Researcher: An aspartate on a loop, next to a helix bearing small hydrophobic side chains, marks this site on an S1 motif domain-containing protein from Pseudonocardiaceae. The binder is a nanobody, and each chain is numbered sequentially.

Target: MSPTENWREFVVAHADGGVLDGVVTRVLPFGAFVEVAPGMEGLLPTVGGTGPFAAGAAVAVRLDKLDVQNRRFSLTLA

Starting nanobody: QVQLVESGGALVQPGGSLRLSCAASGFTVRSYTMRWYRQAPGKEREWVAGMLRDTDITSYEDSVKGRFTISRDDARNTVYLQMNSLKPEDTAVYYCNVRLSRHYWGQGTQVTVSS

Modelled complex:
Amino acid sequence: MSPTENWREFVVAHADGGVLDGVVTRVLPFGAFVEVAPGMEGLLPTVGGTGPFAAGAAVAVRLDKLDVQNRRFSLTLA
Amino acid sequence: QVQLVESGGALVQPGGSLRLSCAASGFTVRSYTMRWYRQAPGKEREWVAGMLRDTDITSYEDSVKGRFTISRDDARNTVYLQMNSLKPEDTAVYYCNVRLSRHYWGQGTQVTVSS
């Protein structure tokens, strides 16, 4: 299955869906990247000074906004 | 109140076609990812098809690709599953699903494919 098809399948399965178990892969001043499935990474932005995250930390998240053109998505804390 | 009501299930012969409907109330179907699931006797409920919120992007379980089509009628607040080239393996209760604060399901509609 192509990377584009994998992305589509993932977002259709989870777009307004339930809690995903993610792992923080990289911490940024404005949030963190979180891997929620193999090859599926999203941005978890800092909200109201919420933070900090640590690389390797487990977080519970949900899909939030989708960028279909660039095959990206953001996350919110569950 | 959020409600989903499936209809259109029937007994059909192999190779036949059916169109299932999922009439929704209490929310706008275009604003949420809408999904079809099915459950055969003695098996777990399995995902069949979905249509991504705010788009026309669809995805299908491998065994139904090319035979089933999910669609959405925003004016009627209804989601459809067109099922073509039906096989005995497609026999199941079909459920419409949406997730808001929690998952909502209809009561299901029975599809039976038998000669």

How do they meet?

Modeller: Every structure and binding effect here is computed, and none is an experimental finding. That aspartate, the target's Asp16, contacts the binder's Tyr32, Thr33 and Arg35 in CDR1 and Arg99 in CDR3. CDR2 covers the target's Val11, Val12, Leu66 and Val68. Each round is compared with the reference, the best design so far.

Researcher: Do Thr55Ser and Ile57Val, both in CDR2, make the binder stickier?

Modeller: Yes, it is predicted to be stickier, and both substitutions enter the reference. Each removes a methyl group. Position 55 still grazes the target's Val68, and 57 still rests against its Arg8 and Val68. The binder's Arg35 gains a hydrogen bond to the target's Ala15 backbone, while Arg99 loses its Asp16 packing and its bond to Gly17. Neither substitution can be credited alone.

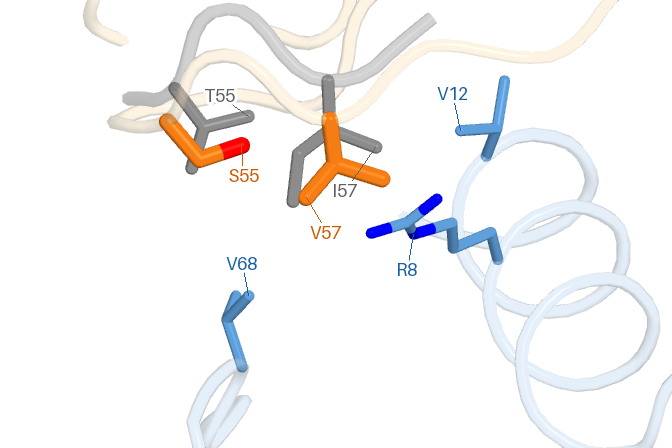
Thr55Ser and Ile57Val near Arg8, Val12 and Val68, with old side chains gray, new ones orange and target residues blue. These views use one predicted model apiece and draw its polar contacts as dashes; the text goes by what most predictions agree on, which may be fewer bonds.

Researcher: After Thr33Trp and Ser55Thr, does it attach better?

Modeller: No, it is predicted to attach far less well, with no reliable placement. Thr33 hydrogen-bonds to the target's Asp16, where an indole may be too bulky. The starting design accommodates Thr55, so tryptophan is the likelier cause, though it isn't tested alone.

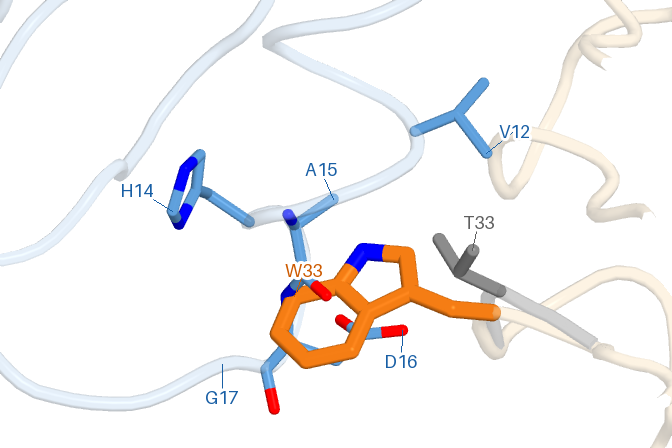
Thr33Trp, laid onto the reference pose, near the target's Val12, Ala15 and Asp16.

Researcher: With Ser59Arg in CDR2, is the complex more or less stable?

Modeller: Far less stable in the prediction, and the binding geometry becomes uncertain. Serine sits against the target's Val12. Despite the glutamates nearby, a long, charged side chain may not fit against that helix.

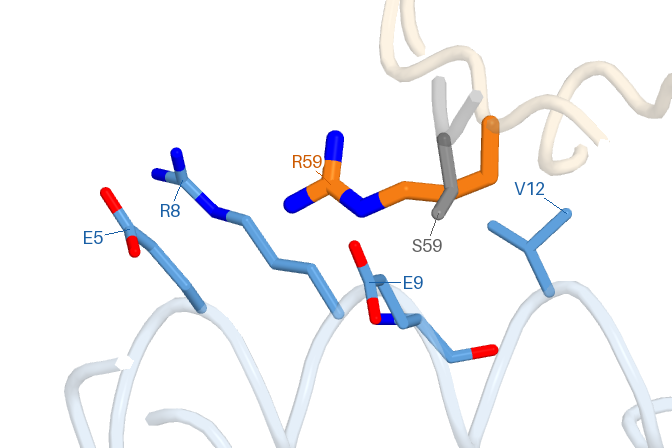
Ser59Arg beside the target's Glu5, Arg8, Glu9 and Val12.

Researcher: Does Arg53Lys, also in CDR2, make it stickier?

Modeller: No, the model has it less sticky. In the reference, Arg53 forms a salt bridge with the target's Asp16 and a hydrogen bond to its Asp64 backbone. Lysine merely brushes Ala15. The binder's Thr33 also loses its bonds to Asp16, although Arg35 gains a salt bridge there. Charge alone seems insufficient without arginine's broad, hydrogen-bonding guanidinium group.

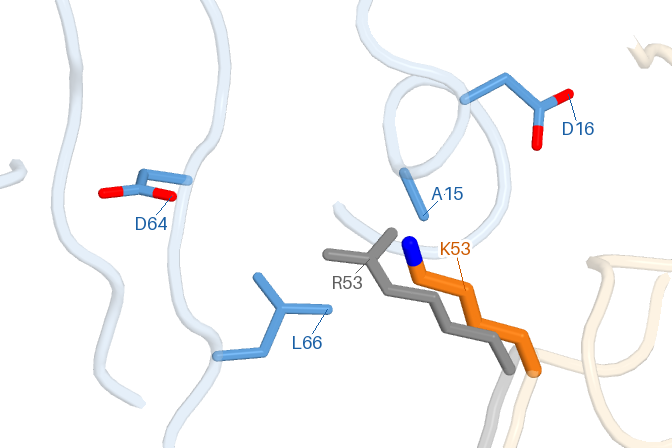
Arg53Lys among the target's Ala15, Asp16, Asp64 and Leu66.

Researcher: Does it attach better with Arg53Tyr?

Modeller: No, predicted attachment is much poorer, and no dependable pose emerges. A rigid, neutral ring cannot form the salt bridge and probably cannot reproduce the bond to the target's backbone.

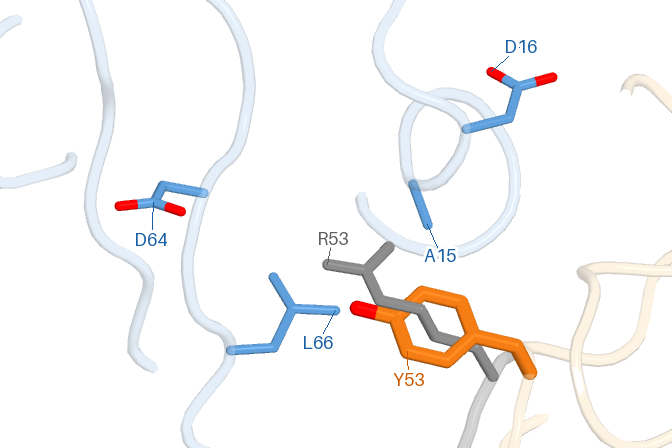
Arg53Tyr near the target's Ala15, Asp16, Asp64 and Leu66.

Researcher: What do Thr33Val and Arg99Tyr together do to stability?

Modeller: The modelled complex is less stable. Valine trades threonine's hydrogen bonds for packing against the target's Val12, Ala15 and Asp16. Tyrosine lies against Asp16, whereas arginine lay against Gly17. The binder's Arg35 gains a salt bridge to Asp16 as Arg53 loses one. Removing positive charge near the aspartate may hurt, but this round cannot separate the substitutions.

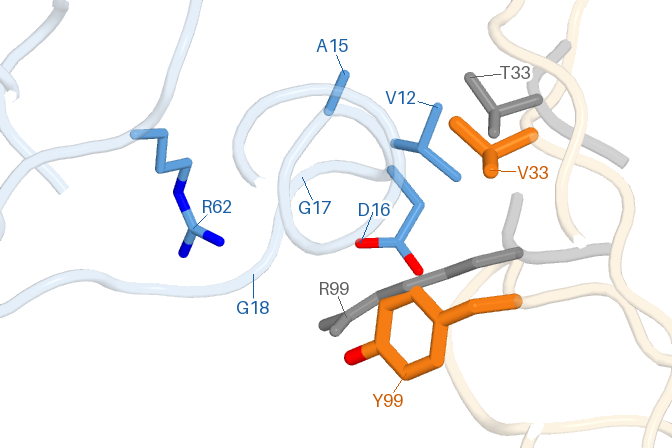
Thr33Val and Arg99Tyr around the target's Val12, Ala15, Asp16 and Gly17.

Researcher: Is the binder stickier with Leu52Ser in CDR2?

Modeller: No, it is expected to be far less sticky, without a trustworthy pose. Leucine covers the target's Val11, Val12 and Leu66. A small polar serine presumably leaves that hydrophobic patch unfilled.

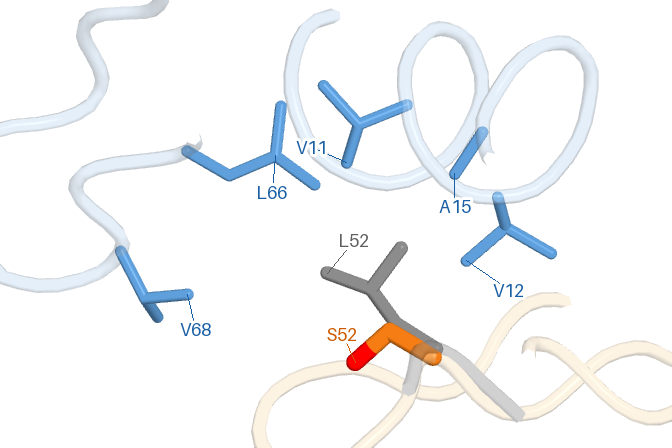
Leu52Ser, laid onto the reference pose, facing the target's Val11, Val12 and Leu66.

Researcher: Does Arg53Gly improve attachment?

Modeller: No, it is predicted to attach far less well, and its placement is unresolved. Glycine has no side chain to reach the target's Asp16 or Asp64, and it may also loosen CDR2.

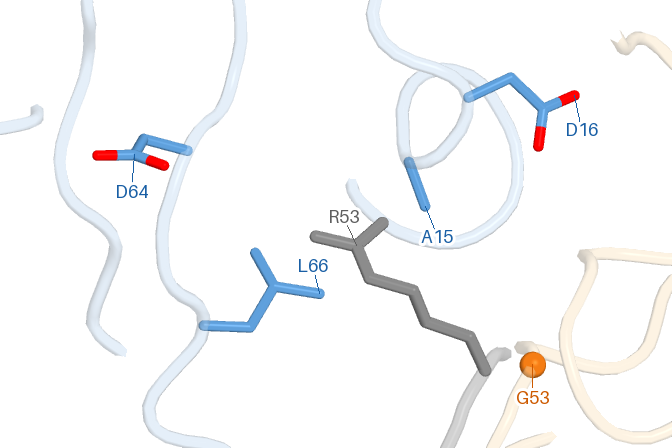
Arg53Gly near the target's Ala15, Asp16, Asp64 and Leu66.

Researcher: Would Tyr32Phe with Ser59Pro make the complex more or less stable?

Modeller: Less stable, by the prediction. Either ring at 32 only skims the target's Asp16. Proline extends the contact at 59 from the target's Val12 to Arg8 and Glu9, and the binder's Thr33 and Trp47 gain packing while Arg99 leaves Gly17. The added contact doesn't explain the decline. Proline may strain the backbone, but either substitution could be responsible.

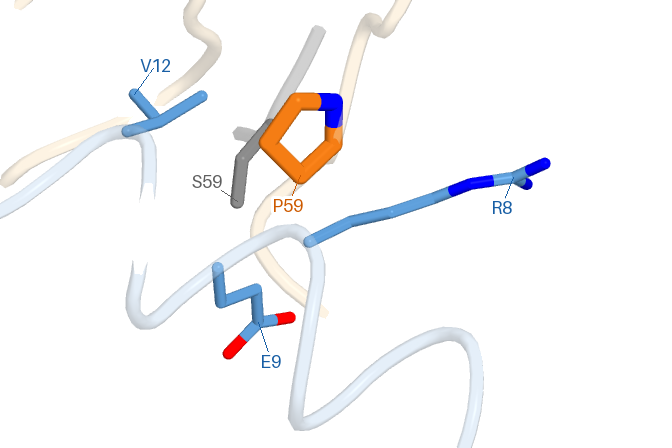
Ser59Pro against the target's Arg8, Glu9 and Val12.

Researcher: Does Thr33Val alone make it stickier?

Modeller: Yes, stickier in the model, and it joins the reference. Hydrogen bonds to the target's Asp16 give way to packing against Ala15 and Asp16. The binder's Arg35 takes over the Asp16 salt bridge from Arg53, which now bonds to the Ala15 backbone, and Arg99 shifts from Gly17 to Asp16. The benefit may lie in this rearrangement. It also points to Arg99Tyr as the liability in the earlier pair.

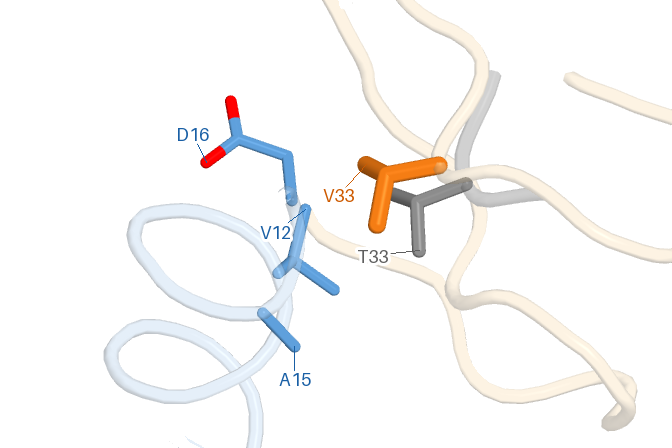
Thr33Val beside the target's Val12, Ala15 and Asp16.

Researcher: After Arg35Lys in CDR1, does it attach better?

Modeller: Yes, it is predicted to attach better, so lysine is carried forward. Arginine packs against the target's Asp16, pairs with its charge and bonds to the backbone of Val12 and Ala13. Lysine keeps only the salt bridge. Those losses don't explain a gain, though a slimmer cation may fit more easily.

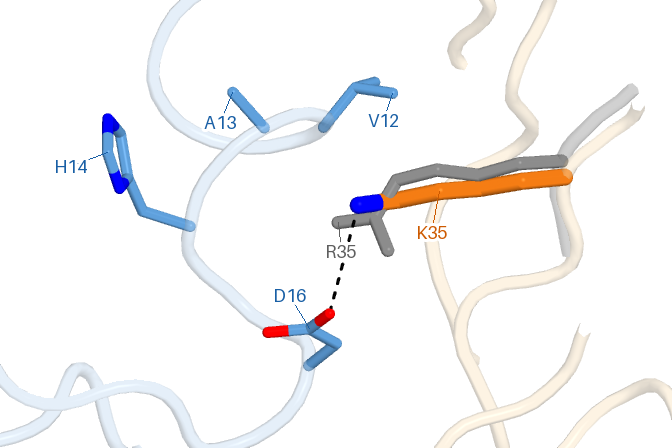
Arg35Lys near the target's Val12, Ala13, His14 and Asp16.

Researcher: How stable is the complex with Gly50Pro and Arg99Ser?

Modeller: Far less stable as modelled, with no convincing arrangement of the chains. Gly50 in CDR2 lightly touches the target's Val12, and in this reference Arg99 has a salt bridge to Asp16. Proline could distort the backbone and serine removes the charge, so either might matter.

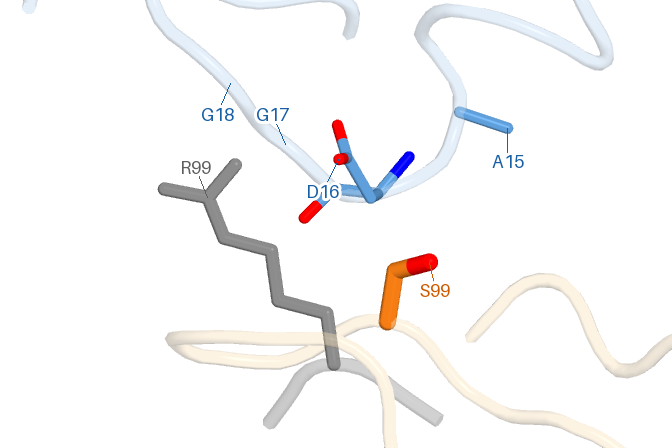
Arg99Ser near the target's Ala15, Asp16, Gly17 and Gly18.

Researcher: Is it stickier with just Arg99Ser?

Modeller: No, it is predicted to be far less sticky. Serine still touches the target's Asp16, but the salt bridge is gone. Together with the tyrosine result, this suggests that 99 needs positive charge as well as contact.

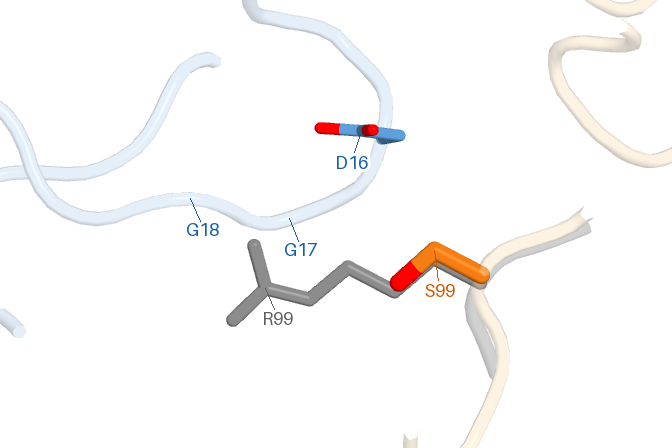
Arg99Ser beside the target's Asp16, Gly17 and Gly18.

Researcher: Does Val57Glu help it attach?

Modeller: No, computed attachment is far worse. Glutamate keeps the packing against the target's Arg8 and Val68 and adds a salt bridge to Arg8, but the binder's Arg99 loses its bridge to Asp16. Placing a carboxylate against hydrophobic Val68 may also cost more than the new pairing returns.

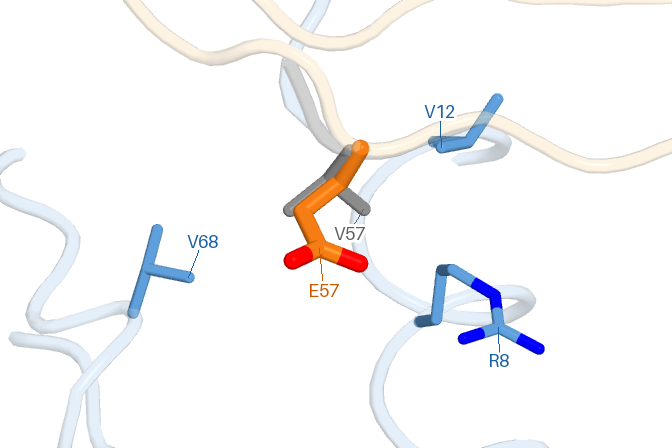
Val57Glu near the target's Arg8, Val12 and Val68.

Researcher: Is the complex more or less stable with Ser31Asn in CDR1?

Modeller: About equally stable in the prediction, so the reference keeps serine. Neither side chain makes lasting contact with the target, which probably explains the indifference.

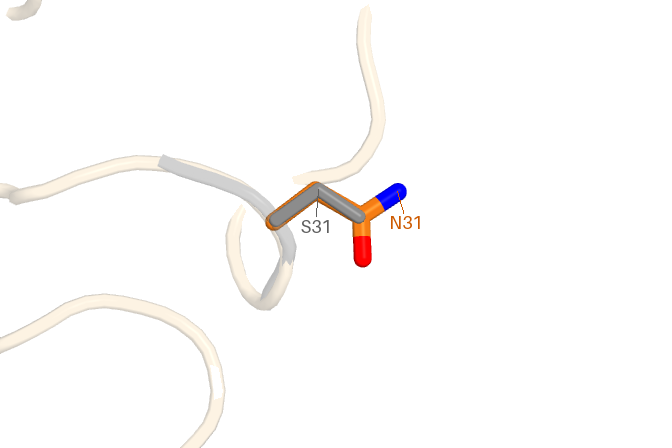
Ser31Asn, with no target residue close enough to be drawn.

Researcher: Does Arg53Asp make it stickier?

Modeller: No, it is expected to be much less sticky, and the pose is in doubt. Arg53 now bonds to the backbone of the target's Ala15 and Asp64. Aspartate is shorter, cannot donate those bonds and brings negative charge toward an acidic area.

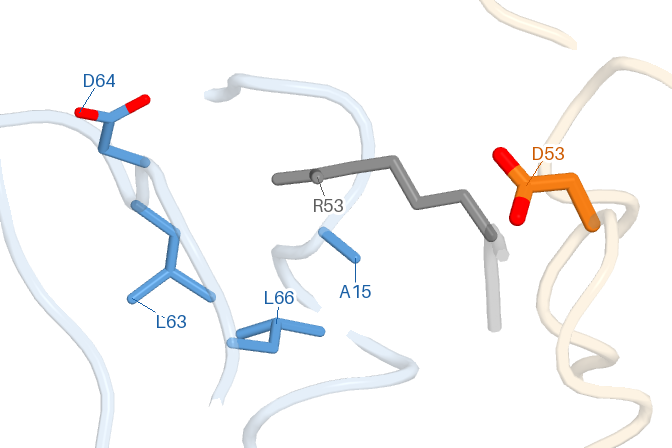
Arg53Asp near the target's Ala15, Leu63, Asp64 and Leu66.

Researcher: Does it attach better after Arg53Phe?

Modeller: No, far less well in the model. The ring rests on the target's Ala15 but makes neither backbone bond. The binder's Leu52 also loses contact with Val12, and Arg99 loses its salt bridge, suggesting that Arg53 helps position the wider interface.

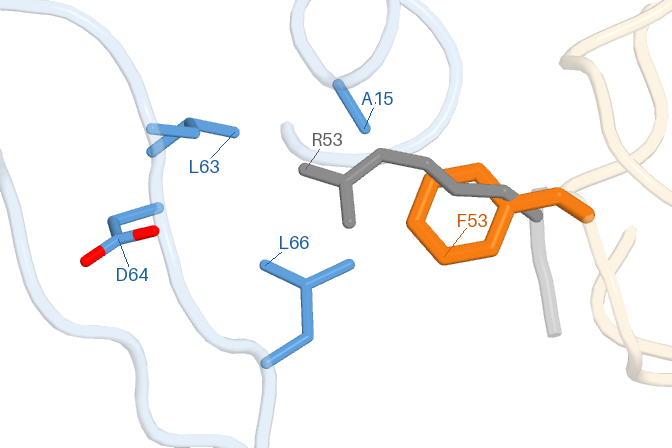
Arg53Phe near the target's Ala15, Leu63, Asp64 and Leu66.

Researcher: What does the reversal Val33Thr do to stability?

Modeller: Predicted stability is about the same, and valine stays. Threonine lies against the target's Val12 instead of Ala15 and Asp16. The binder's Arg99 loses its salt bridge and approaches the target's like-charged Arg62, with surprisingly little effect, so that bridge cannot be arginine's whole contribution. Valine's earlier advantage may depend on having arginine at 35.

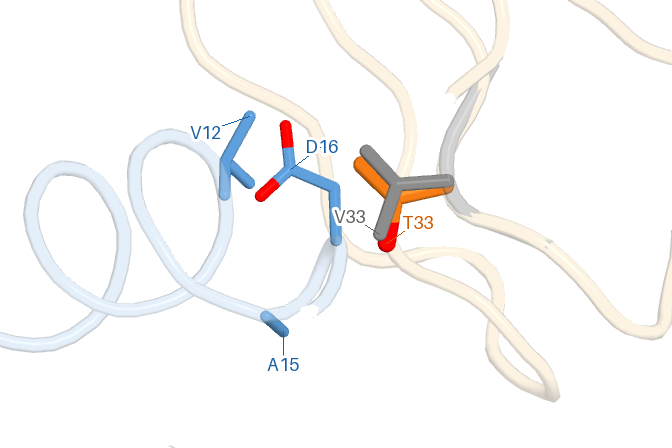
Val33Thr beside the target's Val12, Ala15 and Asp16.

Researcher: Do Arg53Phe and Val57Tyr together make it stickier?

Modeller: No, it is predicted to be far less sticky, with no credible pose. Phenylalanine removes the bonds to the target's Ala15 and Asp64, and tyrosine adds bulk where valine meets Arg8 and Val68. Arg53Phe is already very damaging alone, so tyrosine's own effect is unclear.

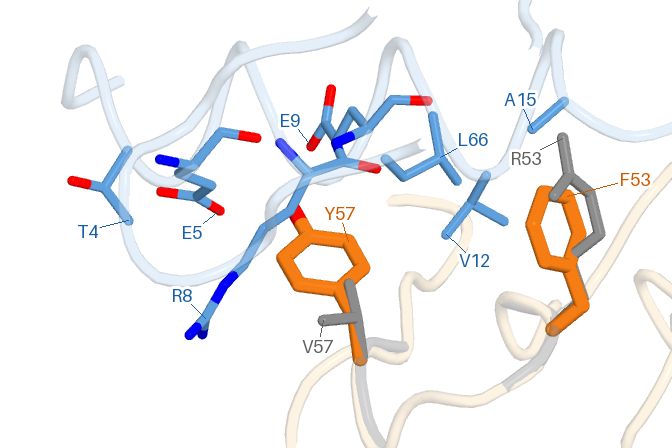
Arg53Phe and Val57Tyr, laid onto the reference pose, near the target's Arg8, Val12, Ala15 and Leu66.

Researcher: Which design comes out best overall?

Modeller: The one carrying Thr33Val, Arg35Lys, Thr55Ser and Ile57Val. It is predicted to bind far better than the start, with a confidently modelled interface.

Final nanobody: QVQLVESGGALVQPGGSLRLSCAASGFTVRSYVMKWYRQAPGKEREWVAGMLRDSDVTSYEDSVKGRFTISRDDARNTVYLQMNSLKPEDTAVYYCNVRLSRHYWGQGTQVTVSS

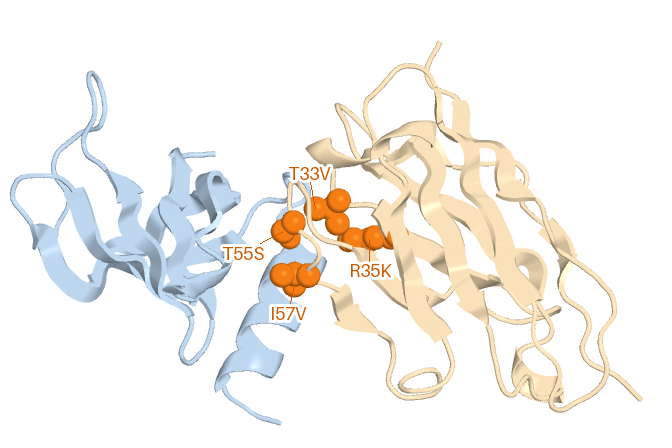
The whole final complex, with the target pale blue, the binder pale orange and side chains that differ from the start as orange spheres.

Researcher: What does this target want from a binder?

Modeller: The predictions favor positive charge around the target's Asp16, supplied by the binder's Lys35 and Arg99, with a compact valine or threonine at 33. They favor arginine specifically at 53, bonding to the backbone of the target's Ala15 and Asp64, since even lysine falls short.

On the hydrophobic side, they favor the binder's Leu52 over the target's Val11, Val12 and Leu66, valine at 57 against Arg8 and Val68, and a small serine at 59 against Val12. The framework's Lys65 also pairs with the target's Glu5, though no round tests it.

They disfavor replacing Arg53, making 52 small and polar, removing the charge at 99, and placing glutamate at 57, arginine at 59 or, probably, a bulky ring at 33.